User: The target is an endospore appendages core domain-containing protein from Bacillaceae: MSSCNCSTTTLSCCPEKIFVQDQVCTPWQAVGDATAVTIPLFQNNINQNIIGTGFVKYEVGSATLPIQIVFLNSAGGTINTETVTLGSSLAFTIRRFDVIQAIIPIGADILFQGEFCITTRYSV

The starting binder is an antibody Fv: VH: QVQLVQSGAEVKKPGASVKVSCKASGYYFAVFNMHWVRQAPGQGLEWMGWIRPRTGETNYAQKVQGRVTMTADTSTSTAYMDLRSLRSDDTAVYYCARQNYPGGMDVWGQGTTVTVSS VL: DIVMTQTPLSLSVTPGQPASISCKSSQSLLTSYGKTKLYWYLQKPGQPPQLLIYEASNRDSGVPDRFSGSGSGTDFTLKISRVEAEDVGIYYCMQKIQAPATFGQGTKVEIK

Co-folded model of the target and the binder:
């Protein structure tokens, strides 16, 4: 974006970039069992690099069972992992990602709930 | 296409070990649990355990605890099940299966026949 | 361990007729939040198992709507409204509310 430079040799500037911005908000939930649970929160279905700004809230669960939020790139590699405790949230800005997941710990008969919102941006 | 492809059949003697591989494609291997389930000839299905490939976290059925090691290599998208101190009653077809939430074990490998005979 | 008991163990069905398979668990599979950790699988001859029904009543993607699951607590039923030749195989119920996950002994469905 900011690599554009207006030169004094000719009065011209780089073309204005066109950005598309899209927001998605959705609740998430899982009822724990004898297995560890992975909830897909977001999947990039467009073949472009995107920037995402948003949050994950952890609203119902157990004070002793934090969740993890995992950000993955197109190759399936982990970009970042964050821990969220009950009653807390994670605000994030991240780029060049394809998948955001919530990792729910083993917790038989425990309801895990929260909210996920993301605003994505990409240029066309 | 989500797909699990397992290693070929094995014939082993009692007391030996076997390592079955399960190569995944078509999904983010590192973050979905992989289950191992076996089936003795003419018998039903028996759950052996699961692994979370990203962390190596495992949970084993008590019947095989101490004899099984499940591992995963995220760089090759391959899960492994190593069963040691083989007995004749370990003769079975061994399956890997991906867990999807909430859908359970939705994709299965083709199975690997392990025969333990003296 | 939670014992899963299927009945019948074998079933011969005239093509186009309904079939019904019962699965009973030794303990409740219903969580406090209304989710039932009960799953149905079909193993066709020479094939690995395939998921049919998850959480007692939900069909997996691509499963024909002639398959339906019902029940709660300890008593579950898989119904096939019109049995077709491709439905032949062994049907298993499974629980994962409690480790170890356990399967029923299987119900073999044949066309007569």
């Amino acid at each position: 974006m900011s690599s554009c430079n207006c030169s004094t040799t000719t009065l011209s500037c780089c073309p204005e970039k066109i950005f598309v911005q899209d927001q998605v908000c959705t609740p998430w939930q899982a009822v724990g069992d004898a297995t560890a649970v992975t909830i897909p929160l977001f999947q990039n279905n467009i073949n472009q690099n995107i920037i995402g700004t948003g949050f994950v809230k952890y609203e119902v669960g157990s004070a002793t069972l934090p969740i993890q939020i995992v950000f993955l790139n197109s190759a399936g590699g982990t970009i970042n992992t964050e821990t969220v405790t009950l009653g807390s949230s994670l605000a994030f800005t991240i780029r060049r990602f394809d998948v955001i997941q919530a990792i729910i710990p083993i917790g038989a008969d425990i309801l895990f709930q929260g909210e996920f919102c993301i605003t994505t941006r990409y240029s066309v | 296409q989500v797909q699990l492809v397992q290693s070929g059949a094995e014939v082993k003697k009692p007391g030996a070990s076997v390592k079955v591989s399960c190569k995944a494609s078509g999904y983010y291997f590192a973050v979905f649990n992989m289950h191992w389930v076996r089936q003795a000839p003419g018998q039903g299905l028996e759950w052996m355990g699961w692994i979370r490939p990203r962390t190596g976290e495992t949970n084993y059925a008590q019947k095989v605890q101490g004899r099984v090691t499940m591992t995963a290599d995220t760089s090759t998208s391959t899960a492994y099940m190593d069963l040691r101190s083989l007995r004749s009653d370990d003769t079975a077809v061994y399956y890997c299966a991906r867990q999807n939430y909430p859908g359970g074990m939705d994709v299965w490998g083709q199975g690997t026949t392990v025969t333990v005979s003296s | 361990d939670i014992v899963m008991t299927q009945t019948p163990l074998s079933l011969s069905v005239t093509p186009g007729q309904p079939a019904s398979i019962s699965c009973k668990s030794s303990q409740s599979l219903l969580t406090s939040y209304g989710k039932t950790k009960l799953y149905w699988y079909l193993q066709k001859p020479g094939q690995p198992p395939q998921l049919l029904i998850y959480e007692a009543s939900n069909r997996d993607s691509g499963v024909p709507d002639r398959f339906s699951g019902s029940g709660s607590g300890t008593d579950f039923t898989l119904k096939i409204s019109r049995v077709e030749a491709e439905d032949v195989g062994i049907y298993y119920c499974m629980q994962k509310i409690q480790a170890p996950a356990t399967f029923g002994q299987g119900t073999k469905v044949e066309i007569k």

Where does it sit on the target?

Model: The CDR3 loops meet the target loop D33 to A36. Heavy CDR1 and CDR2 reach a strand surface around target V70, L72 and V99, while light CDR1 lies against target V31, D109 and L111. Numbering is sequential along each chain. Every structure here, and every gain, loss or tie, is computed rather than measured.

User: Call the best design so far the reference, with each step built on it. In which direction does heavy Q99K + light S32D push binding?

Model: Sharply downward, by prediction. Heavy Q99 hydrogen-bonds to target T35 and the A36 backbone, and light S32 to target D109. The variant cannot be placed reliably. Lysine may fit the loop poorly, and aspartate may repel D109, but the two effects cannot be separated.

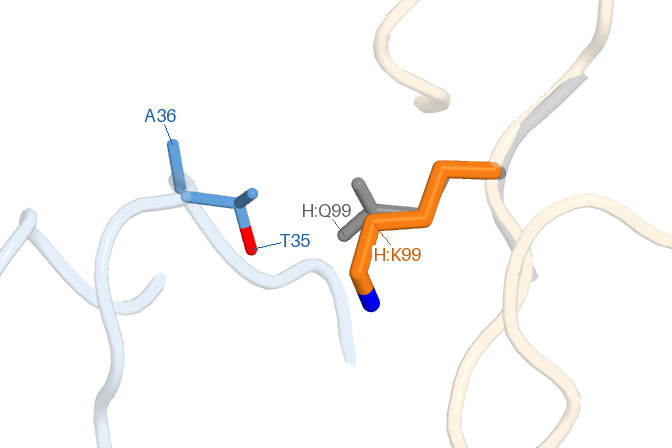
Heavy Q99K overlaid on the earlier pose, with the old side chain gray, the new one orange, and target T35 and A36 blue. Here and below, any dashes link polar atoms that lie close in one sampled model; the text follows the consensus of the predictions, so the two can differ.

User: Would heavy R54L bind any differently from the reference?

Model: Yes, it is predicted to bind more strongly, and it becomes the reference. In CDR2, arginine hydrogen-bonds to target Q68 and rests on V70. Leucine gives up that bond, keeps V70 and adds target T78, while heavy V31, N33 and R52 gain packing. A compact nonpolar side chain seems to suit this strand surface.

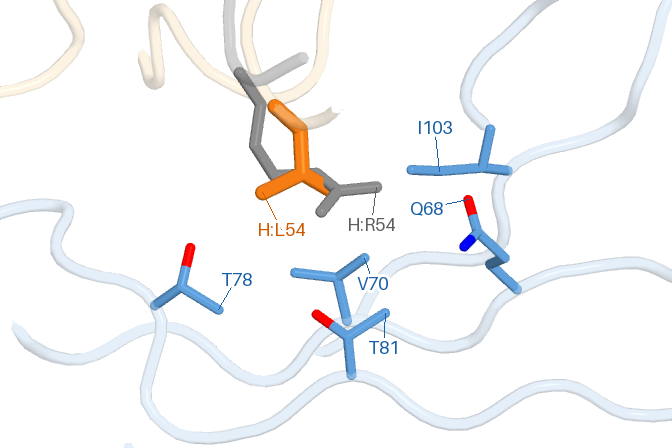
Heavy R54L with target Q68, V70, T78, T81 and I103.

User: Is the heavy N33S + light I97L version a better binder than the reference?

Model: Yes, it is the better binder as modelled, and both mutations are kept. Heavy S33 retains asparagine's contacts with target A36. Light I97 only grazes the target, whereas L97 forms a backbone-to-backbone hydrogen bond with target A34. Heavy Y28 also gains a bond to target D98, and heavy W50 one to the A34 backbone. Neither mutation can be credited alone.

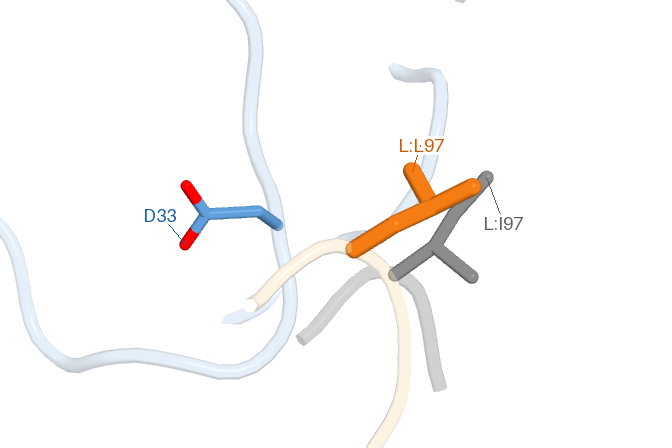
Light I97L with target D33.

User: Which way does light S32L move binding?

Model: Downward in the prediction, so it is dropped. This CDR1 serine hydrogen-bonds to target D109 through both backbone and side chain. Leucine keeps the backbone bond and leans on D109, probably a poor exchange for a hydroxyl beside a carboxylate.

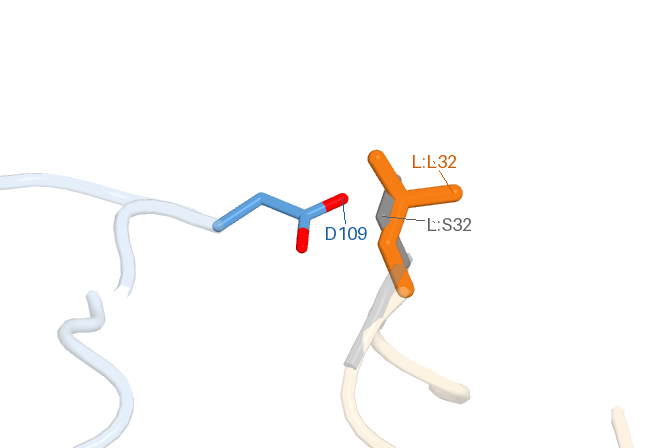
Light S32L with target D109.

User: Would heavy Y28I + light T31S change binding?

Model: Yes, predicted binding is far weaker, and the reference stands. Heavy Y28 lies across target L72, G76 and V99 and bonds to D98, while light T31 touches target V31. Both replacements are smaller and may lose packing, but the variant has no trustworthy pose to show it.

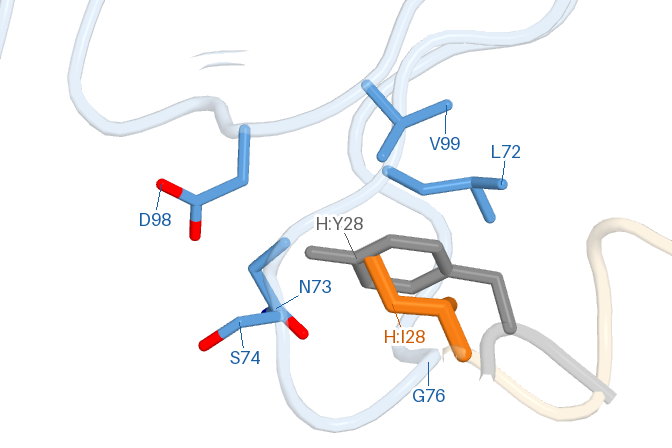
Heavy Y28I with target L72, G76, D98 and V99.

User: Does heavy R52Q make a better binder?

Model: Yes, it is computed to be better, and it is carried forward. This CDR2 arginine contacts target A36 and I103 and bonds to the backbones of target V37 and I104. Glutamine keeps only the I103 contact. Heavy F32 gains packing on target T38, and heavy L54 on I103, though other contacts disappear. These changes do not clearly explain the gain.

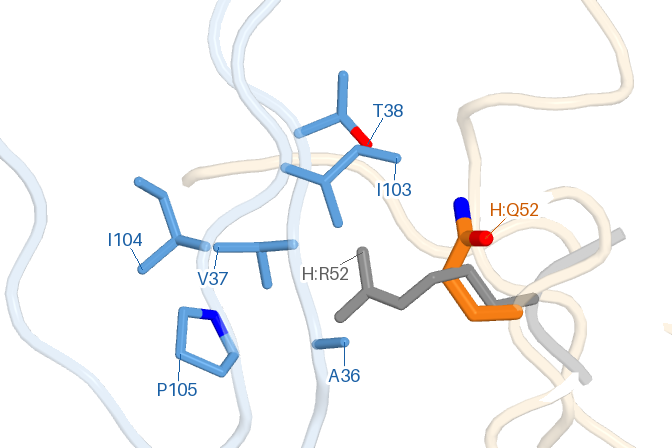
Heavy R52Q with target A36, V37, I103 and I104.

User: In which direction does light A101F push binding?

Model: Steeply downward, as modelled, so alanine stays. It has no steady target contact, whereas phenylalanine reaches from CDR3 to target A34 and T35. Meanwhile heavy S33 and W50 lose their hydrogen bonds to that loop's backbone, and W50 its packing on target A36. The ring probably crowds the loop away from the heavy chain.

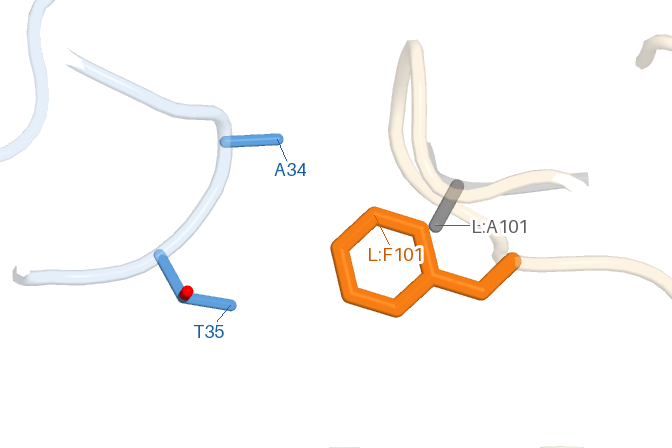
Light A101F with target A34 and T35.

User: Would heavy Y28F bind any differently?

Model: No, predicted binding is essentially the same, and tyrosine stays. Phenylalanine still covers target L72 and V99 but loses the G76 contact and the D98 hydrogen bond. That suggests the hydroxyl contributes little.

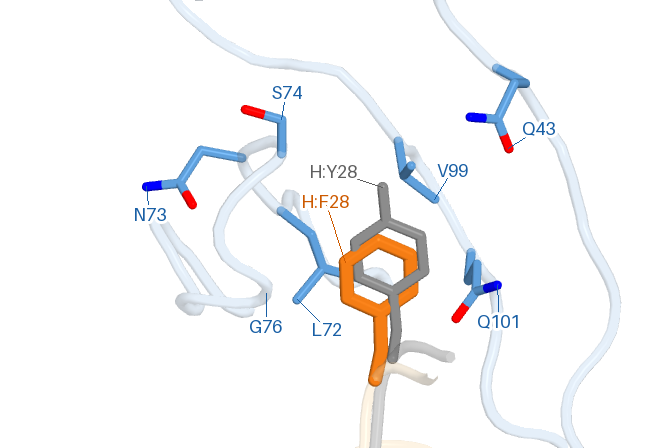
Heavy Y28F with target L72, G76 and V99.

User: Is the light K96R version a better binder?

Model: No, the two are predicted to be on par, so lysine remains. Both residues form a salt bridge from CDR3 to target D33, pack against D33 and T35, and bond to the A34 backbone. Arginine lacks lysine's hydrogen bond to T35, apparently at little cost.

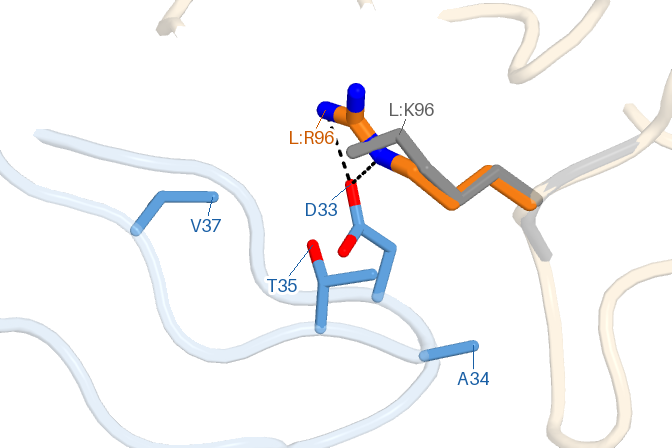
Light K96R with target D33, A34, T35 and V37.

User: Where does light K96Y take binding?

Model: Far downward, by prediction, and it is discarded. Tyrosine touches target A34 and T35 and bonds to the A34 backbone, but the salt bridge to D33 is gone. Heavy S33 and W50 also lose their bonds to the loop. Since arginine is tolerated, the missing charge is a likely cause, perhaps along with the ring's shape.

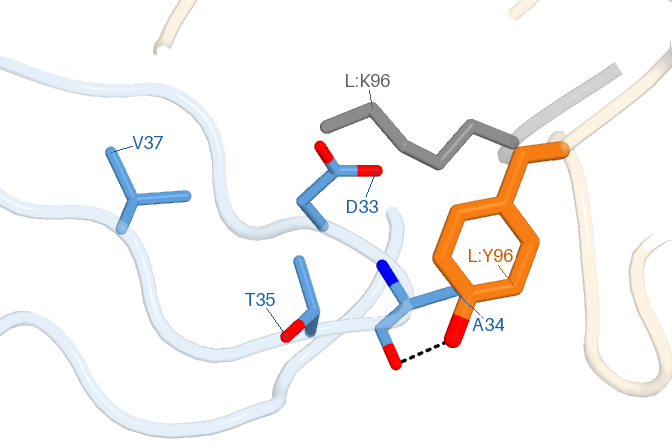
Light K96Y with target D33, A34, T35 and V37.

User: Would heavy S33N + light S32L bind differently from the reference?

Model: Yes, far more weakly as computed, so the pair is dropped. Heavy N33 keeps the bond to target A36 and adds packing there, while light L32 again loses the side-chain bond to target D109. Heavy CDR3 contacts shift, with its Y101 leaving target A30 and V31 for P40. The fall exceeds that for light S32L alone, hinting that asparagine adds a cost, though the reference has changed since then.

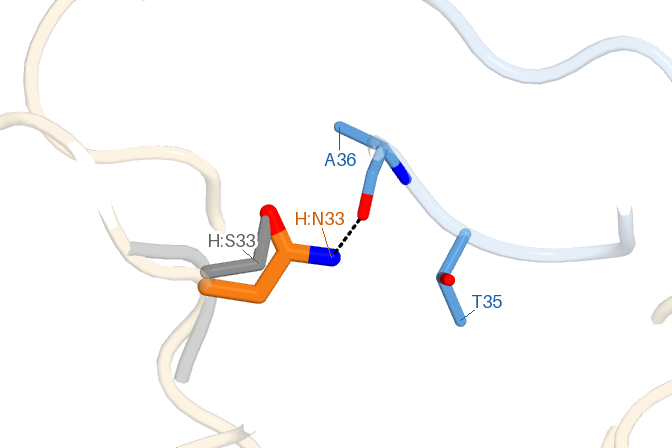
Heavy S33N with target T35 and A36.

User: Is heavy P102E + light S32L a better binder than the reference?

Model: Yes, it is predicted to be better, and both mutations are kept. Heavy position 102, in CDR3, has no steady target contact as either residue, and light L32 retains only the backbone bond to target D109. Elsewhere, heavy W50 gains packing on target A34, heavy Q52 on target A36, and heavy E57 bonds to the target I106 backbone, while heavy Q99 and Y101 lose some contacts. Light S32L alone is unfavorable earlier, so an indirect effect of heavy P102E is plausible, but no variant isolates it.

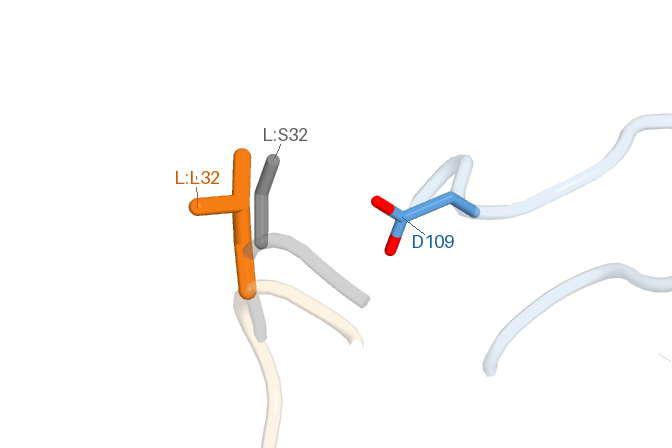
Light S32L with target D109.

User: Which way does light L97Y push binding?

Model: Nowhere; predicted binding stays about level, and leucine remains. Both residues pack against target D109. Tyrosine trades leucine's backbone bond with target A34 for a hydrogen bond to D109. Light L32 gains packing while light K37 and K96 lose some, so the changes may cancel.

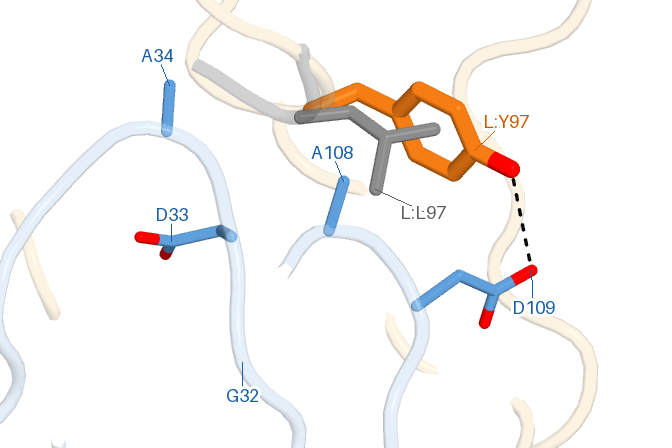
Light L97Y with target D33, A34, A108 and D109.

User: Would heavy Y28L + light K96H make any difference?

Model: Yes, binding is expected to be much weaker, and the reference holds. No dependable pose emerges. The pair removes the ring lying on target L72 and V99 and puts a mostly neutral histidine in place of the lysine paired with target D33. Either loss, or both, could be responsible.

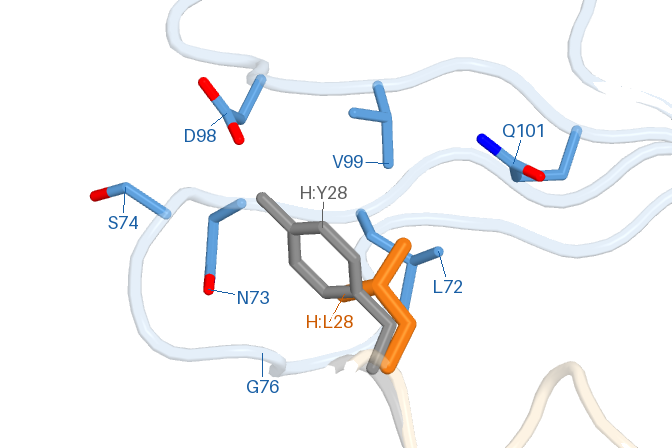
Heavy Y28L overlaid on the earlier pose, with target L72, G76, D98 and V99.

User: Does heavy L54V + heavy T55S give a better binder?

Model: No, it is on par in the predictions, so neither mutation is adopted. Heavy L54 now contacts target V70, T81 and I103, while valine reaches only T81. Heavy position 55 scarcely brushes target Q68 either way. The contacts do not explain why the lost packing costs so little.

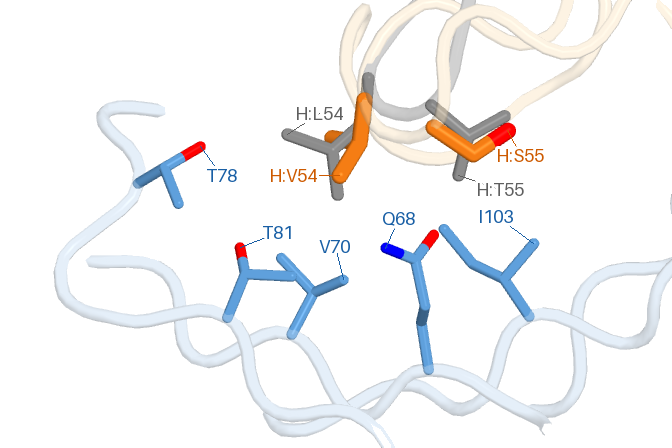
Heavy L54V + heavy T55S with target Q68, V70, T81 and I103.

User: Which design is best overall?

Model: The one carrying heavy N33S + R52Q + R54L + P102E and light S32L + I97L, which is predicted to bind far better than the start.

Its sequence is: VH: QVQLVQSGAEVKKPGASVKVSCKASGYYFAVFSMHWVRQAPGQGLEWMGWIQPLTGETNYAQKVQGRVTMTADTSTSTAYMDLRSLRSDDTAVYYCARQNYEGGMDVWGQGTTVTVSS VL: DIVMTQTPLSLSVTPGQPASISCKSSQSLLTLYGKTKLYWYLQKPGQPPQLLIYEASNRDSGVPDRFSGSGSGTDFTLKISRVEAEDVGIYYCMQKLQAPATFGQGTKVEIK

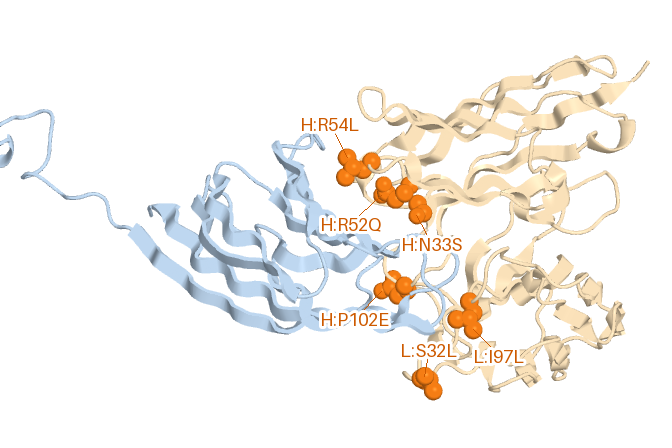
The whole final complex, with the target pale blue, the binder pale orange, and side chains that differ from the start as orange spheres.

User: What does this target want from a binder?

Model: The predictions favor a close fit around the target loop D33 to A36. Light K37 and K96 pair with target D33, and either lysine or arginine serves at light 96. Heavy S33, W50 and Q99 hydrogen-bond to the loop's backbone, and a small residue at light 101 appears to leave it room.

On the strands, they favor an aromatic ring at heavy 28 over target L72 and V99, leucine at heavy 54 near target V70 and I103, and glutamine over arginine at heavy 52. Heavy V31, heavy Y101 and light Y33 supply further packing, though none is varied. Leucine at light 32 is favored only alongside heavy P102E.

They argue against a bulky ring at light 101 and against losing the charge at light 96. Lysine at heavy 99, aspartate at light 32 and aliphatic residues at heavy 28 also look risky, although each appears only in a pair of mutations.